# An antibody interface around an arginine of TonB

An arginine projects from a helix of the energy transducer TonB from an unclassified Chryseobacterium, flanked by nonpolar side chains, a glycine-rich loop and an exposed strand. Here an antibody Fv directed at this site is altered round by round. Structures and changes in binding alike come from computation, with nothing measured.

Target sequence: MQKRITLFIGILINFIVFAQTPSGVWRSSVIIPEEIFQKFGFTEAQLKTDTEPQFPGGIHILRMTVADKIDLGNVKSSKDRLKTTLYFVIESDGKISDVISIGDNDDFNKEGERIIKSIKNIWTPAKLNGEPVRFIYALPLTMAFE

Starting antibody: VH: QVQLQESGAEVMKPGASVKISCKATGYTSKPYTMEWVKQRPGHGLEWIGEIFPKKGFIYYNEKFKGKATFTADTSSNTAYMQLSSLTSEDSAVYYCARIDRSGEYWGQGTTLTVSS VL: DIELTQSPATLSVTPGDSVSLSCRASQSVGKELHWYQQKSHESPRLLIKYANQLVSGIPSRFSGSGSGTDFTLSINSVETEDFGMYFCQQRYDQLFTFGGGTKLEIK

Antibody residues carry H: for the heavy chain or L: for the light chain, and TonB residues have no prefix. Numbering runs sequentially along each chain. Each round starts from the best design so far, the template, and is compared with it.

At the outset the arginine, R63, forms a salt bridge with H:E50 and lies against H:F52 and H:Y59. CDR-H2 also pairs backbone to backbone with T142 and A144, while the light chain meets the stretch from E52 to I59.

## The heavy-chain loops beside the helix

Round 1 substitutes S to Y at position H:102, and predicted binding is essentially unchanged. Neither residue makes a lasting contact with TonB from this part of CDR-H3, so the ring appears to have nothing to rest on. Although L:F96 gains contact with H60, the template keeps its serine.

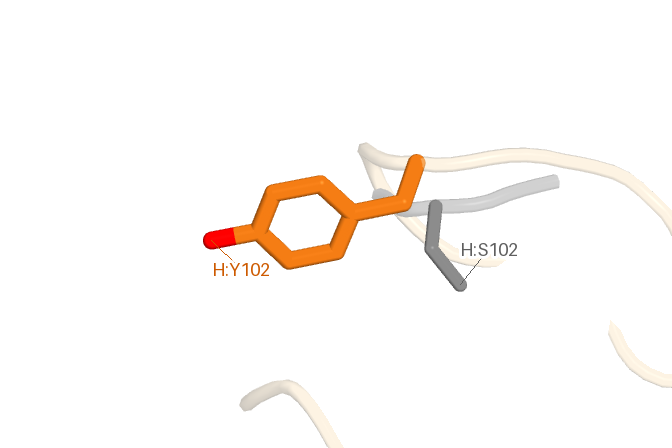
S to Y at position H:102, with the old side chain gray and the new one orange; target residues, blue in close-ups, are too distant to appear here. Here and below, any dashes link polar atoms that lie close in one sampled model; the text follows the consensus of the predictions, so the two can differ.

Round 2 tries F to T at position H:57, in CDR-H2. Predicted binding is greatly reduced. The phenylalanine sits against V66, A67, I70, F108 and M143, whereas the threonine variant cannot be placed reliably on TonB. A short, partly polar side chain is probably unable to fill this hydrophobic patch.

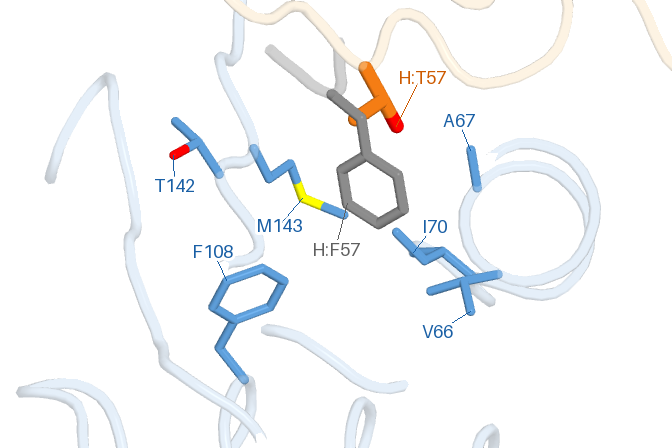
F to T at position H:57, with target residues V66, A67, I70, F108 and M143.

With Y to D at position H:59 in round 3, predicted binding is reduced. The tyrosine lies against R63 and P140, but the aspartate meets F8 in a shifted pose. H:K54 gains a salt bridge to D68, while the backbone hydrogen bond between H:G56 and A144 is lost. A negative charge might seem suited to R63, yet a broad ring apparently serves better here.

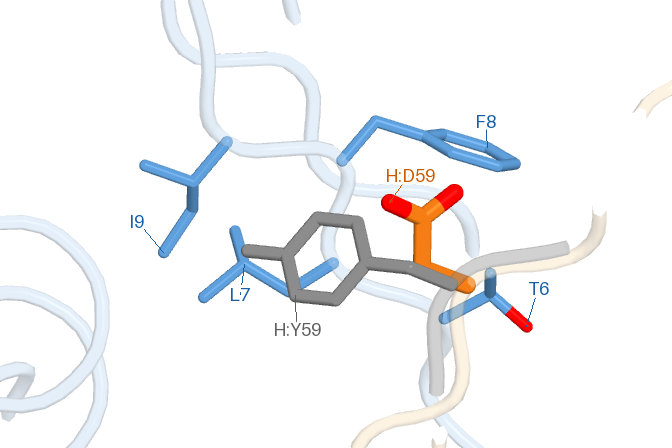
Y to D at position H:59, with the old binder laid onto the new pose beside target residues T6, L7, F8 and I9.

Round 4 makes the substitution F to H at position H:57, and predicted binding is sharply reduced. As with threonine, no dependable pose replaces the one that holds phenylalanine against I70, F108 and M143. Histidine keeps a flat ring but is smaller and more polar, which suggests that the patch needs nonpolar bulk. The starting design remains the template.

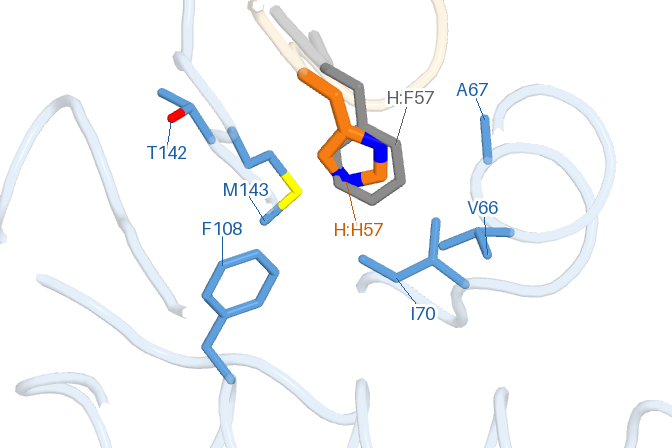
F to H at position H:57, with the variant laid onto the earlier pose among target residues V66, A67, I70, F108 and M143.

## The light chain along the glycine-rich loop

In round 5, E to Y at position L:32 improves predicted binding. This CDR-L1 glutamate only grazes Q54, G57 and G58, whereas tyrosine settles against them, and the backbone of L:Y92 gains a hydrogen bond to Q54. Glycines leave the main chain exposed, offering a surface that plausibly suits a flat ring better than a carboxylate. The variant becomes the template.

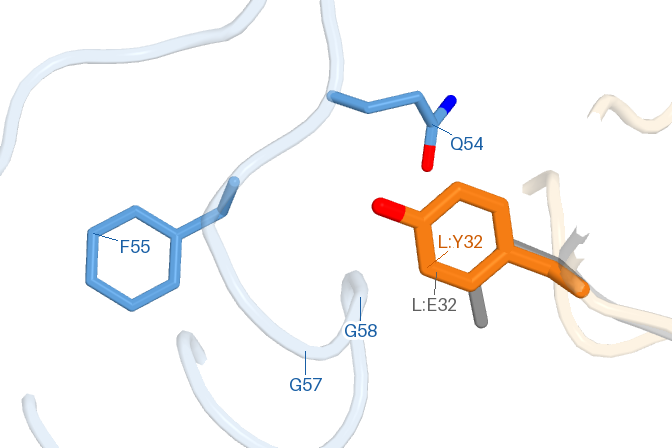
E to Y at position L:32, beside target residues Q54, F55, G57 and G58.

Round 6 substitutes Y to N at position L:92, in CDR-L3, and predicted binding is reduced. Tyrosine rests on E52 and Q54 and hydrogen-bonds to the E52 backbone. Asparagine touches and bonds to Q54 but seems too short to reach E52. New contacts elsewhere, including a hydrogen bond from L:Y32 to the F55 backbone, do not make up the difference.

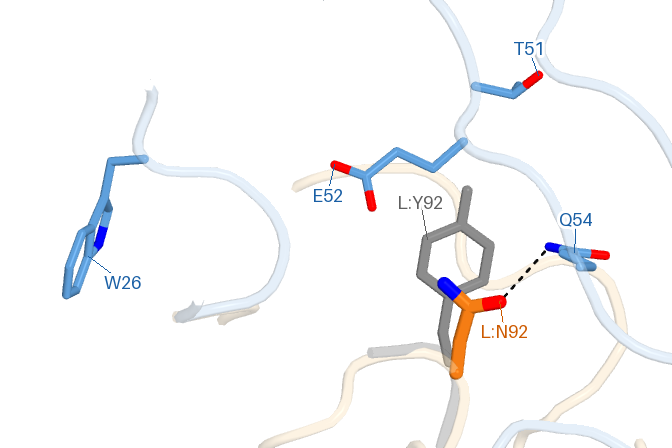
Y to N at position L:92, with target residues W26, T51, E52 and Q54.

R to S at position L:91, in round 7, leaves predicted binding reduced. Arginine only brushes I59 and H60, and serine brushes I59 in a displaced pose. Such faint contacts explain little, though the arginine may help support the surrounding antibody loops.

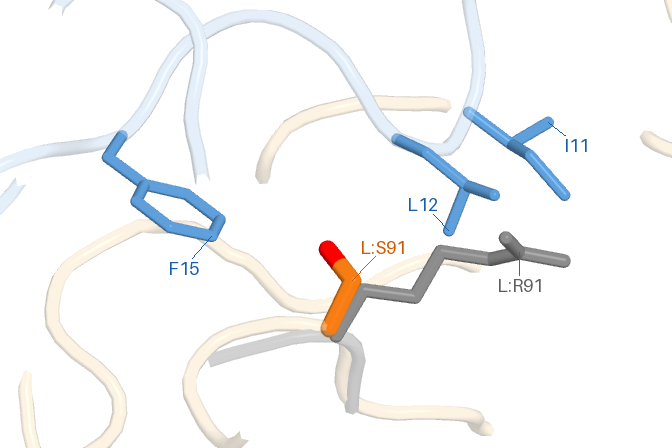
R to S at position L:91, with the old binder laid onto the new pose near target residues I11, L12 and F15.

Round 8 combines T to R at position H:33 with Y to S at position L:92. Predicted binding is reduced. In CDR-H1, the template's threonine contacts M64 and the arginine contacts H60 instead. The serine hydrogen-bonds to Q54 but gives up the tyrosine's packing and its bond to E52. The loss of E52 echoes round 6, although either substitution could contribute.

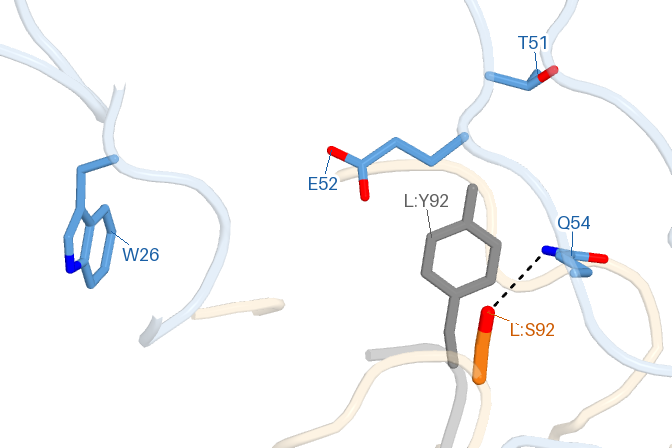
Y to S at position L:92, with target residues W26, T51, E52 and Q54.

After Y to F at position L:32 in round 9, predicted binding is about the same. Phenylalanine covers Q54, G57 and G58 just as tyrosine does, so the gain in round 5 probably owes more to the ring than to its hydroxyl. The template retains L:Y32.

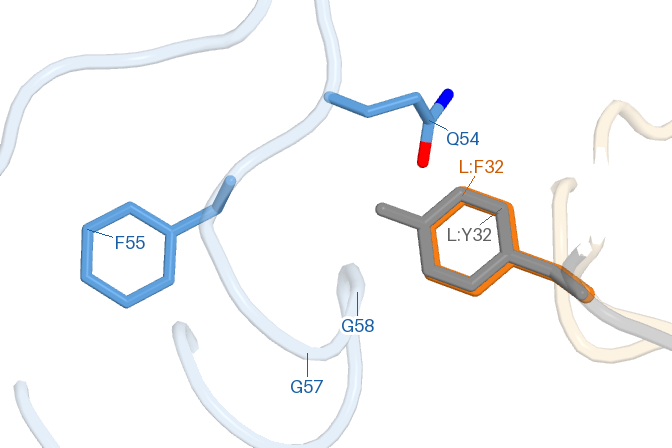
Y to F at position L:32, beside target residues Q54, F55, G57 and G58.

## The CDR3 loops around the start of the helix

Round 10 pairs S to N at position L:28 with Q to A at position L:94, and predicted binding is effectively unchanged. Alanine keeps the backbone hydrogen bond to R63 but loses the glutamine's contact with I59 and its bond to the A138 backbone. In CDR-L1, asparagine rests on T51, which serine scarcely reaches, and elsewhere H:R101 gains a bond to T65. Gains may offset losses, but the effects cannot be separated. Neither substitution is kept.

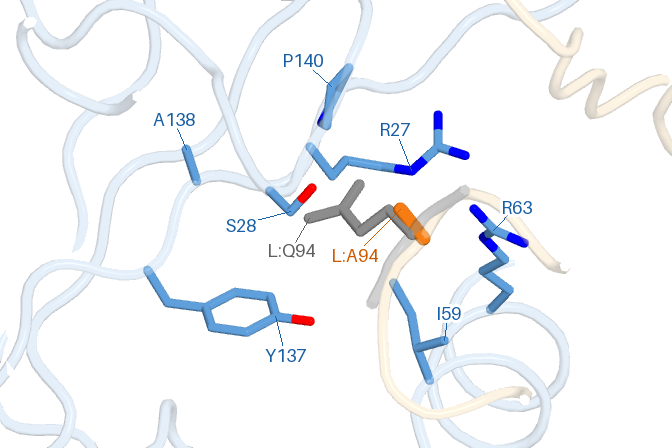
Q to A at position L:94, with target residues including I59, R63, Y137, A138 and P140.

Round 11 pairs R to Y at position H:101 with D to S at position L:93, and predicted binding is improved. The CDR-H3 arginine has no persistent partner on TonB, while tyrosine lies against I61 and M64, nonpolar helix residues well suited to a ring. At L:93, aspartate and serine both merely skim I59. The new packing is a plausible explanation, but removing the aspartate's charge may also matter. Both substitutions enter the template.

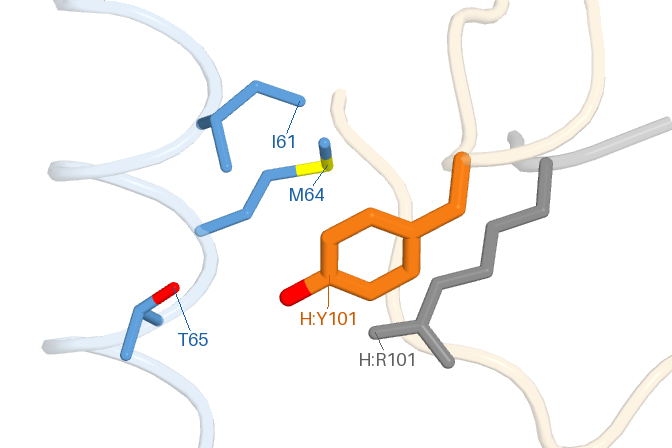
R to Y at position H:101, with target residues I61, M64 and T65.

In round 12, Y to F at position L:92 reduces predicted binding. The ring still meets Q54, but contact with E52 disappears, along with the hydrogen bonds to the E52 backbone and to Q54. Only a hydroxyl has been removed. That group seems dispensable at L:32, yet here it probably anchors the residue to the target loop.

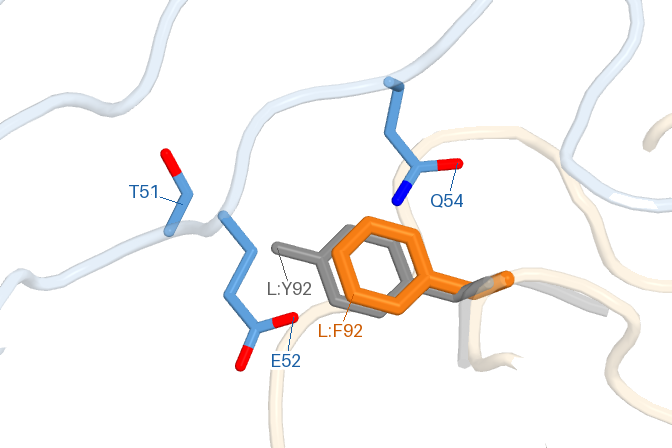
Y to F at position L:92, with target residues T51, E52 and Q54.

Round 13 tries Y to M at position L:92. Predicted binding is reduced. Like phenylalanine, methionine lies against Q54 without reproducing the tyrosine's hydrogen bonds or its contact with E52. L:Y32 picks up a bond to the F55 backbone, but flexible nonpolar packing appears to be no replacement for a ring tipped with a hydroxyl.

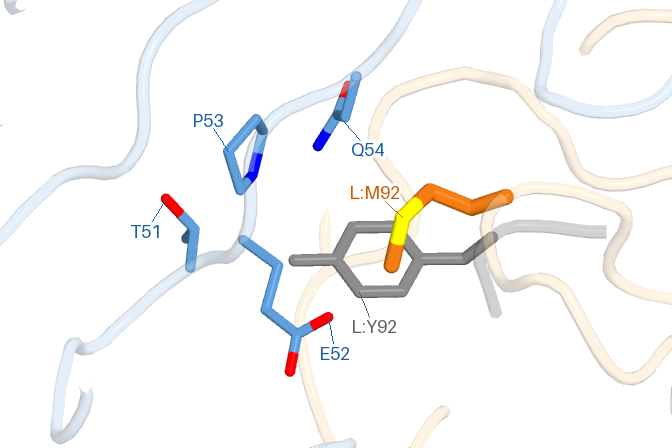
Y to M at position L:92, with target residues T51, E52, P53 and Q54.

When round 14 substitutes R to L at position L:91, predicted binding is reduced. Both side chains make only glancing contact with I59 and H60, so the interface contacts do not account for the result. Since serine also fares worse, the arginine's length or charge may serve a role within the antibody.

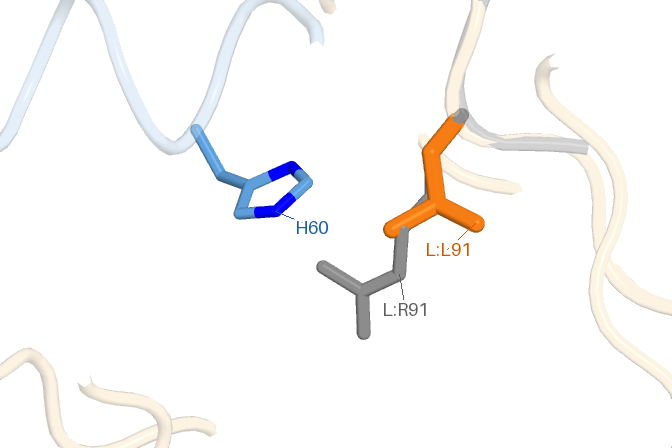
R to L at position L:91, beside target residue H60.

Q to V at position L:94, in round 15, greatly reduces predicted binding. Valine keeps the contact with I59 and the backbone bond to R63 but loses the bond to A138. The antibody also moves, and H:F57 parts from F108 and M143. Alanine lacks the A138 bond too and is tolerated in the paired change of round 10, so valine's branching close to the backbone may be the added difficulty. The template stays as round 11 leaves it.

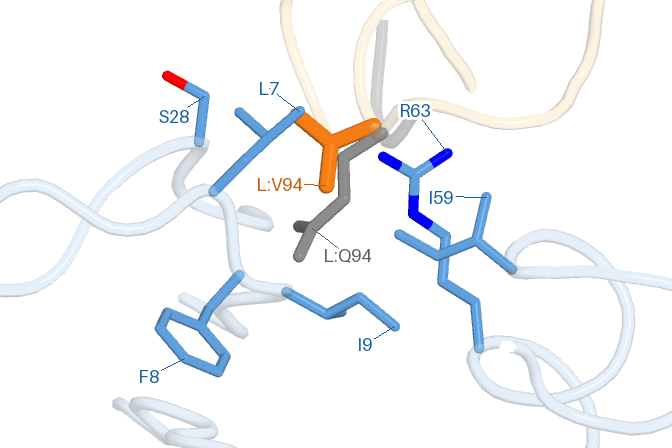
Q to V at position L:94, with the old binder laid onto the new pose near target residues L7, F8, I9, S28, I59 and R63.

## The strand edge and the flanking loops

Round 16 substitutes I to V at position H:58, in CDR-H2, and predicted binding is improved. Both residues pair with the T142 backbone, and valine also fits against that threonine. Elsewhere H:T33 gains contact with M64, H:F52 meets D68 and H:Y101 hydrogen-bonds to T65, while H:K55 loses its packing against I70. The smaller side chain may let the heavy chain seat more snugly. Valine is carried forward.

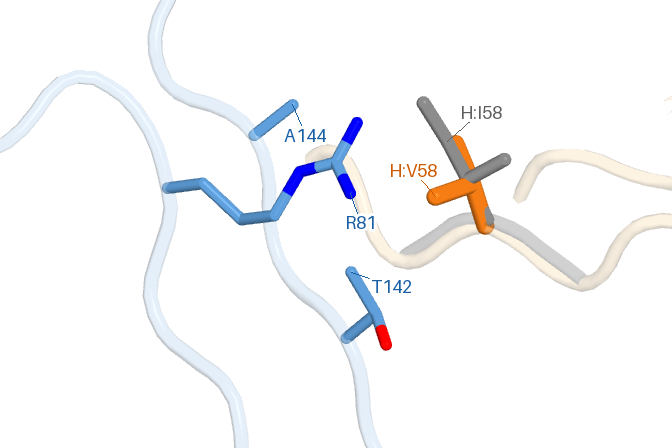
I to V at position H:58, with target residues R81, T142 and A144.

Round 17 combines K to R at position H:55 with Y to R at position L:92. Predicted binding is greatly reduced. The lysine hydrogen-bonds to the backbone of A67, D68 and I70, where carbonyls at the helix end suit a compact ammonium group, and it touches L72. Its replacement only rests on I70. Arginine at L:92 contacts E52 and Q54 and bonds to Q54, but lacks the bond to the E52 backbone. The pose moves, and H:Y101 loses its bond to T65. Neither substitution can be blamed alone, and neither is kept.

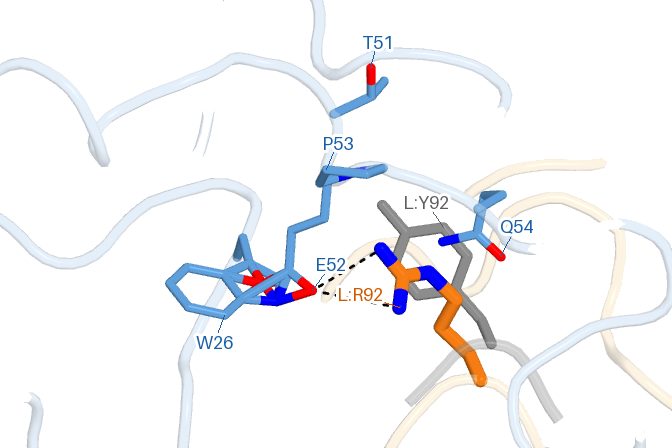
Y to R at position L:92, with target residues W26, T51, E52, P53 and Q54.

## The interface as a whole

The best design is the template from round 16, with predicted binding greatly improved over the start and a confidently modelled interface. It carries E to Y at position L:32, D to S at position L:93, I to V at position H:58 and R to Y at position H:101.

Final antibody: VH: QVQLQESGAEVMKPGASVKISCKATGYTSKPYTMEWVKQRPGHGLEWIGEIFPKKGFVYYNEKFKGKATFTADTSSNTAYMQLSSLTSEDSAVYYCARIDYSGEYWGQGTTLTVSS VL: DIELTQSPATLSVTPGDSVSLSCRASQSVGKYLHWYQQKSHESPRLLIKYANQLVSGIPSRFSGSGSGTDFTLSINSVETEDFGMYFCQQRYSQLFTFGGGTKLEIK

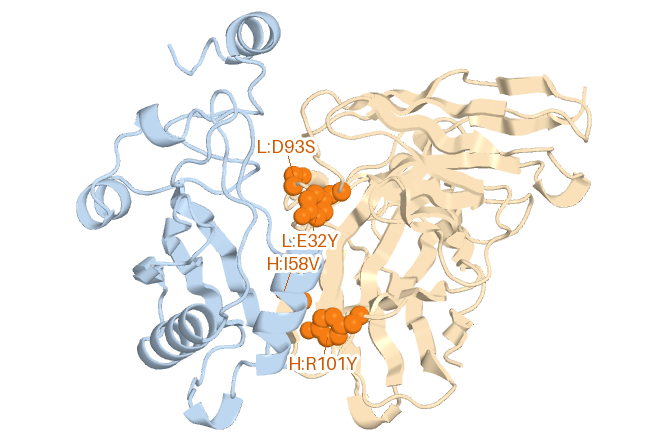
The final complex, with TonB pale blue, the antibody pale orange and the side chains that differ from the start as orange spheres.

On the heavy chain, the predictions favor a nonpolar ring at H:57 against A67, I70, F108 and M143, and tyrosine at H:59 against R63 and P140. Between them, valine is preferred to isoleucine where the backbone pairs with T142. The best model also retains the salt bridge from H:E50 to R63 and the bonds from H:K55 to the helix end, although neither residue is tested alone. Tyrosine at H:101, over I61 and M64, is favored together with serine at L:93.

On the light chain, they favor tyrosine or phenylalanine at L:32 over the glycines, and specifically tyrosine at L:92 to reach the E52 backbone. Arginine is best retained at L:91 despite its faint contacts, and glutamine suits L:94. The predictions argue against smaller polar residues at H:57, aspartate at H:59, valine at L:94 and replacements at L:92 that give up the hydrogen bond to E52.